# A nanobody against an HTH cro/C1-type protein

The target is an HTH cro/C1-type domain-containing protein from Enterobacterales, where HTH stands for helix-turn-helix. Its site combines helical surface with an adjoining loop, mixing hydrophobic side chains, positively charged arginines and exposed backbone.

Target sequence: MKRSHDTVIINHRLINRQGNTVIGKRLRLARVNVGLTQAELGRQAGIDEESAGARVSQYEKETHAPDFKLVCRFAAVLDVPEAYFYAVDDDLATLILQYHRYKKNNPNSTLLITPQ

Starting nanobody sequence: DVQLVESGGGLVQPGGSLRLSCAASGFTLSEYRMGWFRQAPGKEREFIGGITPLFGDTYYAVSVKGRFTISRDNSKNTLYLQMNSLRPEDTAVYYCAAGEDGYGRSADRYRYWGQGTLVTVSS

Residues are numbered sequentially along each chain, not by an antibody scheme. Every structure here, and every gain, loss or lack of change in binding, is computed rather than measured.

All three of the nanobody's binding loops start out touching the target. In CDR1, Glu31 and Arg33 hydrogen-bond to the target helix carrying Arg28, Val32 and Asn33. In CDR2, Pro53, Leu54 and Phe55 cover a patch that includes target Leu29 and Leu97, flanked by polar contacts from the binder's Thr52 and Asp57. In CDR3, Asp101 pairs with target Arg31. Each variant is made from, and compared with, the best design so far, called the template.

## CDR3 and CDR1 along the arginine-bearing helix

The first variant, Glu100Asp/Asp101Asn in CDR3, is predicted to bind more tightly. Binder Glu100 only grazes the target, whereas the shorter Asp100 forms a salt bridge with target Arg28, makes a backbone hydrogen bond to Arg31 and rests against Val32. Binder position 101 gives up its charge and its salt bridge with target Arg31, leaving Asn101 in faint contact with Thr37. Further along, binder Tyr103 gains a backbone-to-backbone hydrogen bond with target Gly35. The loop seems to sit better overall, though neither swap can take the credit alone. This variant becomes the template.

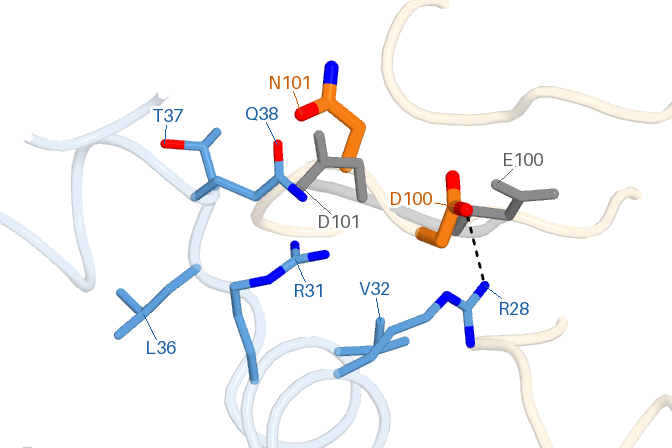
Glu100Asp/Asp101Asn near target Arg28, Arg31, Val32 and Thr37, with old side chains gray, new ones orange and target residues blue. The close-ups each come from a single predicted structure, whose polar contacts are dashed; the description keeps to bonds found in a majority of the models.

Tyr32Lys, in CDR1, makes predicted binding far weaker. The binder's tyrosine only brushes target Arg28 and Val32, yet with lysine the nanobody cannot be placed reliably. The aromatic ring may support the loop's shape, or a positive charge may be unwelcome near target Arg28. Tyrosine stays.

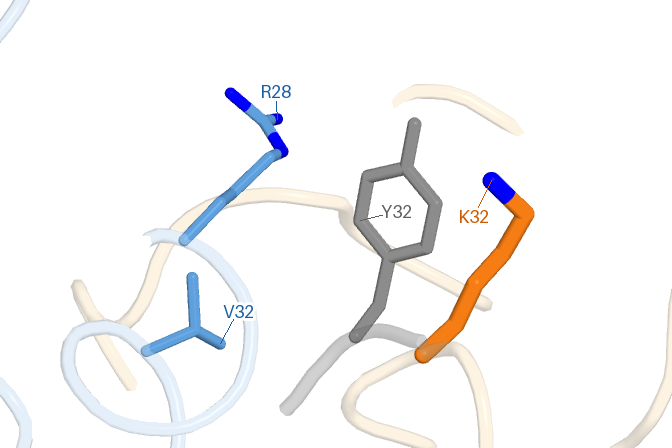
Tyr32Lys beside target Arg28 and Val32.

## CDR1 and CDR2 around the hydrophobic patch

Glu31Thr/Leu54Val is predicted to be very harmful, and the template is kept. Binder Glu31 makes a backbone hydrogen bond to target Arg28. Binder Leu54 nestles among target Leu29, Ala30, Asn33 and Leu97, with its backbone bonded to Asn33. The variant yields no dependable model of the complex. Valine may be too short for the patch, and both new residues branch close to the backbone, which could distort the loops.

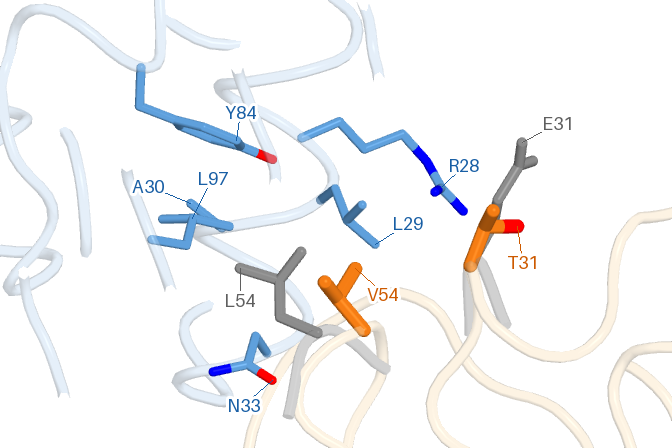
Leu54Val and Glu31Thr overlaid on the template's pose, with target Arg28, Leu29, Asn33 and Leu97.

With Ser30Leu/Glu31Asp/Arg33Lys/Phe55Leu, predicted binding is much weaker, so none of these swaps is retained. In the template, Ser30 skims target Leu29, Glu31 bonds to target Arg28, Arg33 hydrogen-bonds to the backbone of target Val32 and Asn33, and Phe55 lies against target Leu97 and Arg101. No convincing pose emerges to single out a cause. Apart from Ser30Leu the swaps look conservative, but keeping charge or hydrophobicity does not preserve reach and shape.

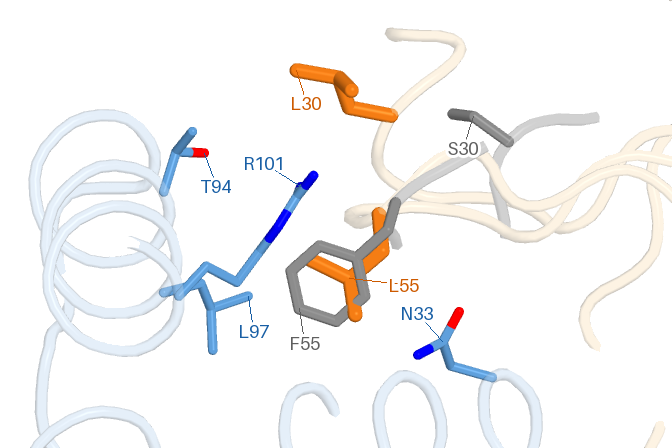
Phe55Leu and Ser30Leu with target Asn33, Thr94, Leu97 and Arg101.

Thr52Arg/Asp57Asn/Asn101Asp/Gly102Ser is predicted to be strongly deleterious and is set aside. In CDR2, it replaces the threonine that hydrogen-bonds to target Asn33 and neutralizes the aspartate that pairs with target Arg101. In CDR3, it changes two residues that lightly touch the target loop around Thr37. Losing the salt bridge is one plausible cause, but the variant's placement is too uncertain to tell.

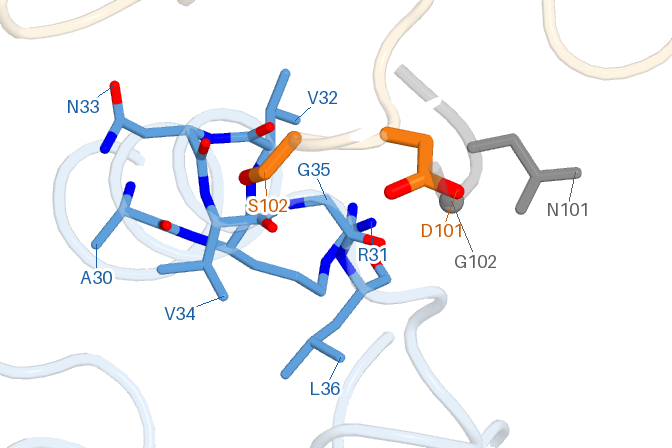
Asn101Asp and Gly102Ser overlaid on the template's pose, with target Ala30 through Leu36.

The pair Arg33Leu/Asp57Glu is predicted to bind far more weakly, leaving the template unchanged. Leucine's side chain cannot reproduce binder Arg33's hydrogen bonds to the target backbone. Glutamate keeps the charge that binder Asp57 offers target Arg101, but holds it one carbon farther out. There is no trustworthy pose, and either swap could be responsible.

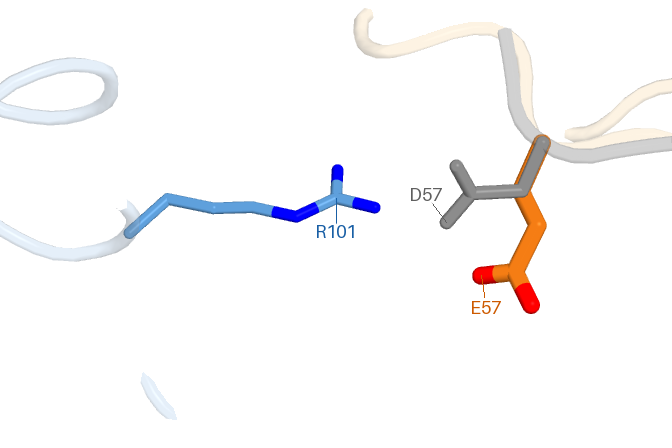
Asp57Glu overlaid on the template's pose, beside target Arg101.

Thr52Gln alone gives weaker predicted binding. Binder Thr52 hydrogen-bonds to target Asn33, and glutamine bonds to that residue's backbone instead. Its neighbors also adjust: binder Phe55 gains contact with target Gln98, but Pro53 loses target Val32 and Leu54 loses target Ala30. This suggests that the new bond comes at the price of a less snug CDR2. The template keeps threonine.

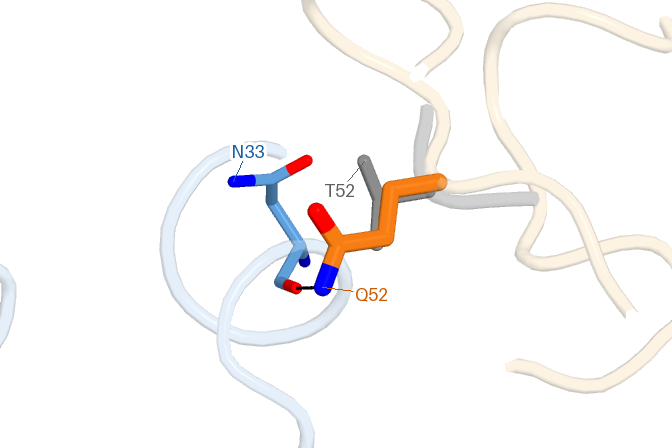
Thr52Gln beside target Asn33.

## Where the target helix meets its loop

Arg33Ala/Asn101Ser/Arg109Lys/Arg111Asp is predicted to be harmful and is not adopted. Binder Ala33 only grazes target Val32, without arginine's hydrogen bonds. Binder Ser101 gains a backbone hydrogen bond to target Arg31, position 109 loses its faint touch on target Thr37, and position 111 has no lasting contact either way.

The rest of CDR3 rearranges. Asp100 shifts its backbone bond from target Arg31 to Arg28 and leaves Val32, while Tyr103 trades its bond with target Gly35 for contact with Val34. The cost could lie in these shifts as much as in any replaced side chain.

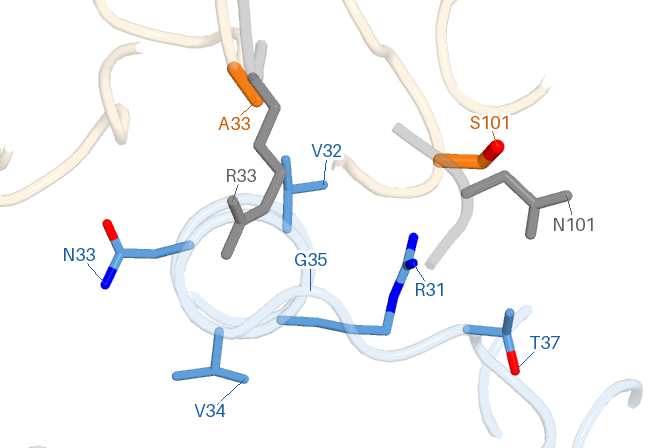
Arg33Ala and Asn101Ser with target Arg31 through Gly35 and Thr37.

Arg33Leu by itself makes predicted binding much weaker, so arginine remains. The side chain that bonds to the backbone of target Val32 and Asn33 is gone, and the nanobody finds no well-defined position. Those bonds may matter in this template, or a bulky, branched hydrophobic group may fit badly against polar backbone. This swap is enough to account for the Arg33Leu/Asp57Glu result, leaving the effect of Asp57Glu unknown.

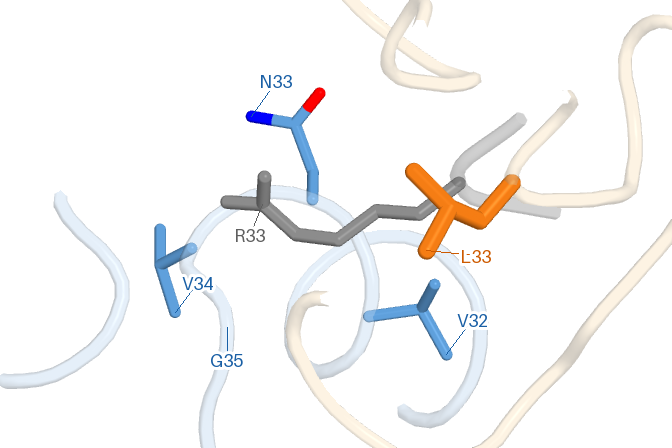
Arg33Leu beside target Val32, Asn33, Val34 and Gly35.

For Thr52Ile/Arg109Tyr, predicted binding is far weaker, and the template stands. Isoleucine lacks the hydroxyl that binder Thr52 can offer target Asn33, while tyrosine puts an uncharged ring where binder Arg109 skirts target Thr37. With no reliable complex to inspect, the lost hydrogen bond is only a candidate explanation.

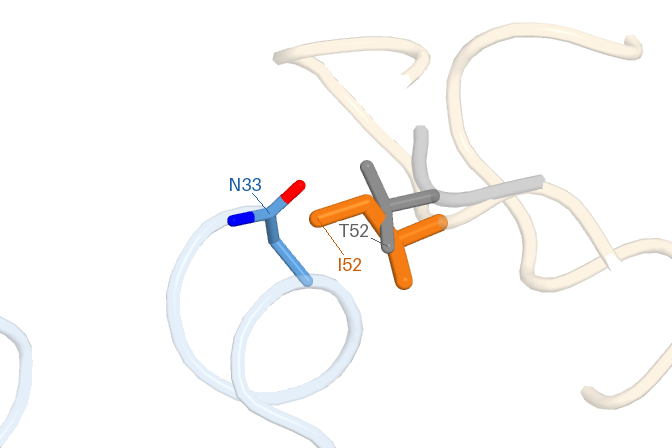
Thr52Ile overlaid on the template's pose, beside target Asn33.

Asp57Thr/Tyr103Phe is predicted to be highly deleterious and is dropped. Threonine cannot make binder Asp57's salt bridge with target Arg101. Binder Tyr103 holds target Gly35 through its backbone, which phenylalanine could in principle do too. Suspicion therefore falls on the lost charge, although no credible pose is available to support this.

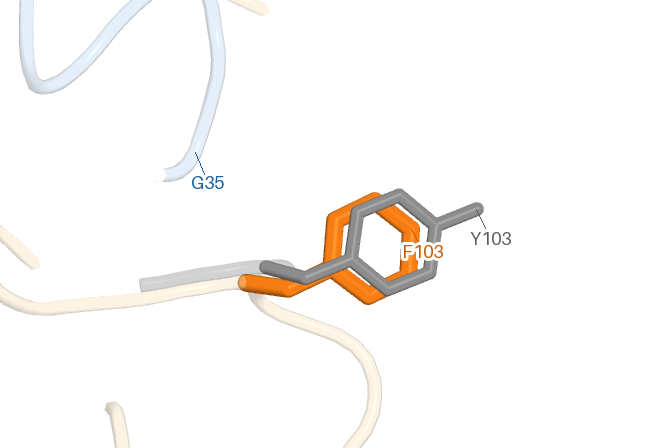
Tyr103Phe beside target Gly35.

Tyr103Ser is predicted to be beneficial. Serine keeps the backbone-to-backbone hydrogen bond with target Gly35, so that contact does not need the ring. Binder Asn101 gains a hydrogen bond to the backbone of target Gln38, while Asp100 loses its packing against target Val32. A smaller side chain may let CDR3 settle more comfortably along the target loop. Ser103 joins the template.

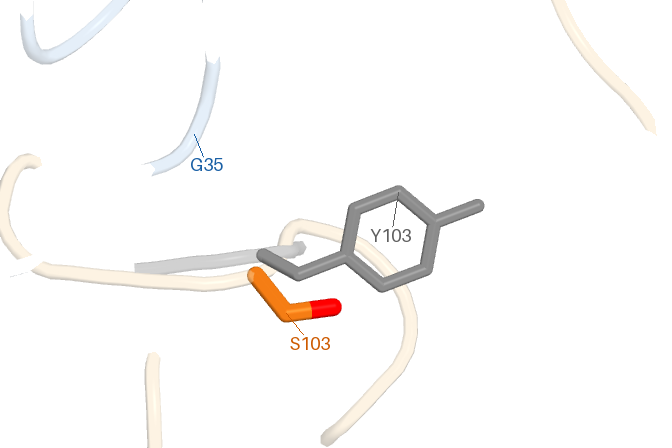
Tyr103Ser beside target Gly35.

## CDR2 and its neighbors around target Asn33

With Pro53Ala, the nanobody is predicted to bind far more weakly. Binder Pro53 fits against target Leu29, Val32 and Asn33, whereas alanine reaches only Asn33. A new backbone hydrogen bond from binder Phe55 to target Asn33 does not make up the difference. Proline's ring probably supplies both hydrophobic surface and a restraint on the loop's shape, and it stays in the template.

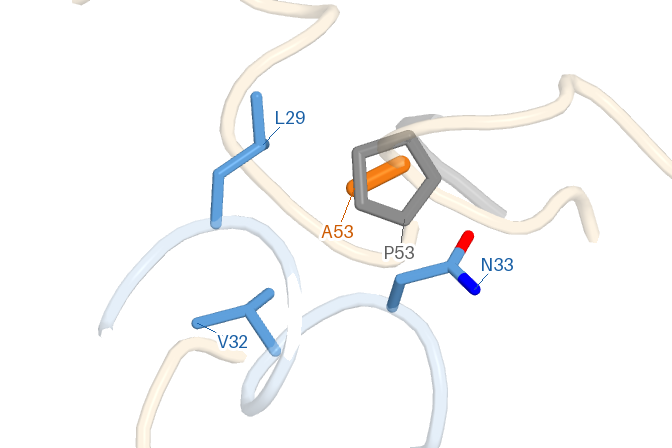
Pro53Ala with target Leu29, Val32 and Asn33.

Tyr32Trp/Arg33Ala/Thr52Arg/Gly56Ala gives stronger predicted binding and becomes the template. The swapped residues' own contacts do not explain why. Binder Trp32 touches target Arg28 and Val32 as lightly as tyrosine does, and position 56 still has no steady partner. Binder Ala33 gives up hydrogen bonds to the backbone of target Val32, Asn33 and Val34, and Arg52 merely brushes target Asn33, where threonine makes a hydrogen bond.

The gains appear elsewhere. Binder Arg109 now bonds to the backbone of target Gly35 and forms a salt bridge with Glu40, and binder Phe55 adds contact with target Gln98, although Asp100 loses its salt bridge with target Arg28. The swaps may together let the nanobody reseat itself. Arg33Ala and Thr52Arg each appear in an earlier unfavorable variant, a reminder that a combination's result need not apply to each member.

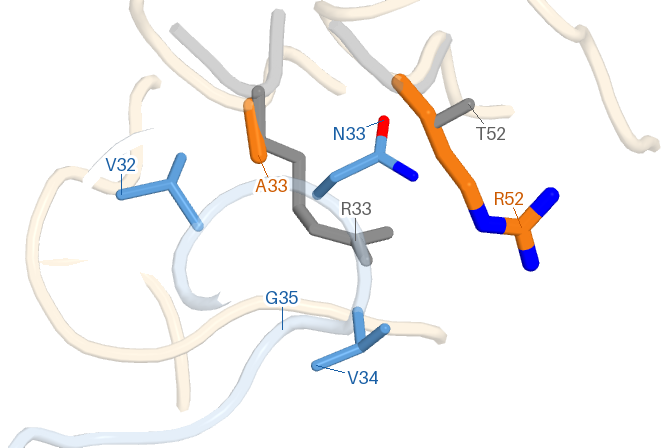
Arg33Ala and Thr52Arg with target Val32, Asn33, Val34 and Gly35.

Glu31His/Arg52Gln/Pro53His/Ser103Ile is predicted to be severely harmful and is not carried forward. It alters the binder residues whose backbones bond to target Arg28 and Gly35, the arginine near target Asn33, and the proline on the hydrophobic patch. The resulting complex is too uncertain to read. Given Pro53Ala, losing proline is a likely contributor, but the other swaps may add to the damage.

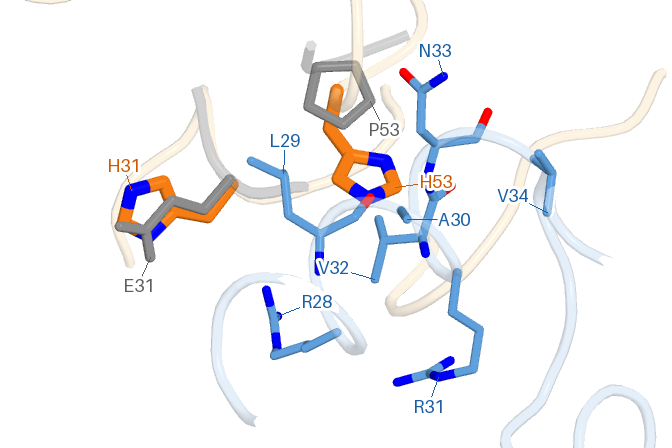
Pro53His and Glu31His overlaid on the template's pose, with target Arg28 through Val34.

## CDR3 along the target loop

Predicted binding is much weaker with Phe55Asp/Asp57Phe/Asn101Leu/Ser103Gln, so the template holds. In CDR2, the ring and the acid exchange places. Asp55 makes a backbone hydrogen bond to target Asn33 but no longer covers Leu97, Gln98 and Arg101, while binder Phe57 loses the salt bridge and finds no stable contact.

In CDR3, Asn101 hydrogen-bonds to target Arg31 and the Gln38 backbone and leans on Thr37, whereas leucine only skims this area. Binder Gln103 touches target Gly35 without the backbone bond, and Arg109 loses target Glu40. Binder Leu54 regains target Ala30, but both loops appear to have lost well-matched chemistry.

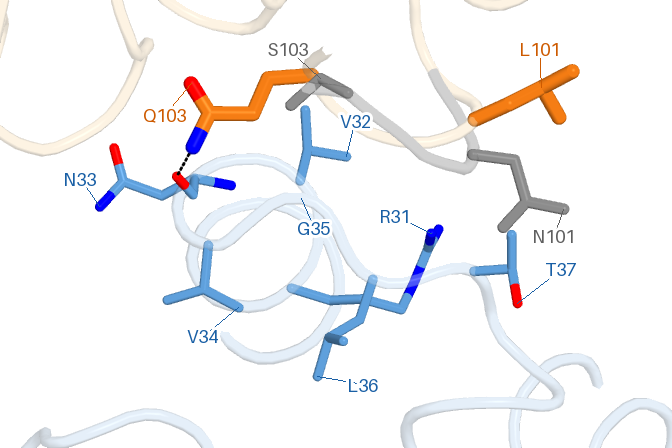
Asn101Leu and Ser103Gln with target Arg31 through Thr37.

Trp32Tyr/Arg52Thr/Asn101Ser/Ser103Tyr is predicted to bind far more weakly and is discarded. Binder Tyr32 remains peripheral, and Thr52 recovers its hydrogen bond to target Asn33. However, binder Ser101 lacks asparagine's bonds to target Arg31 and Gln38, Tyr103 lies against target Val34 and Gly35 without the backbone bond, and Phe55 loses target Gln98. A looser hold on the target loop is a reasonable explanation, though no swap is isolated.

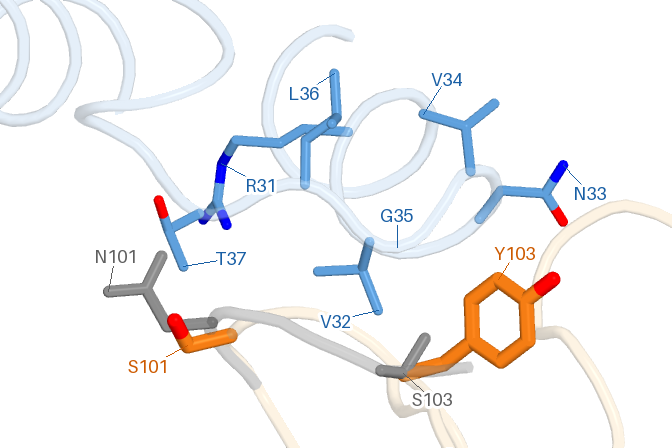
Asn101Ser and Ser103Tyr with target Arg31 through Thr37.

## The interface as a whole

The best design is the template carrying Tyr32Trp/Arg33Ala/Thr52Arg/Gly56Ala/Glu100Asp/Asp101Asn/Tyr103Ser. Its predicted binding is far stronger than the starting nanobody's, and its interface is modelled with confidence.

Final sequence: DVQLVESGGGLVQPGGSLRLSCAASGFTLSEWAMGWFRQAPGKEREFIGGIRPLFADTYYAVSVKGRFTISRDNSKNTLYLQMNSLRPEDTAVYYCAAGDNGSGRSADRYRYWGQGTLVTVSS

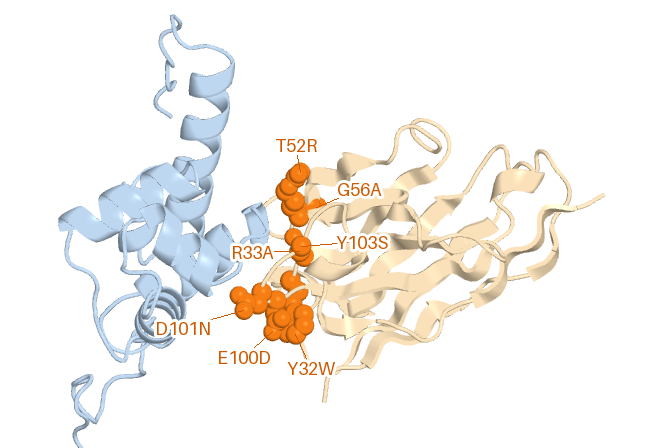
The whole final complex, with the target pale blue, the binder pale orange and side chains that differ from the start as orange spheres.

The predictions favor a hydrophobic CDR2 with an acid beside it. Binder Pro53 and Leu54 cover target Leu29 and Asn33, Leu54 and the aromatic Phe55 meet target Leu97, and Asp57 pairs with target Arg101. The case for proline is the most direct, since the others change only in combinations. In CDR1, Glu31 contributes a backbone bond to target Arg28, and the favored designs keep an aromatic residue at binder position 32.

Around the target loop, the predictions favor polar CDR3 residues: an asparagine at 101 that bonds to target Arg31 and Gln38, a small serine at 103 whose backbone meets target Gly35, and a long, positive arginine at 109 that reaches target Gly35 and Glu40.

As single swaps in the binder, they argue against lysine at 32, leucine at 33, glutamine at 52 and alanine at 53. They also disfavor every tested combination that replaces Leu54, Phe55 or Asp57. Binder Ala33 and Arg52 are supported only as a set with Trp32 and Ala56, so these are best carried together.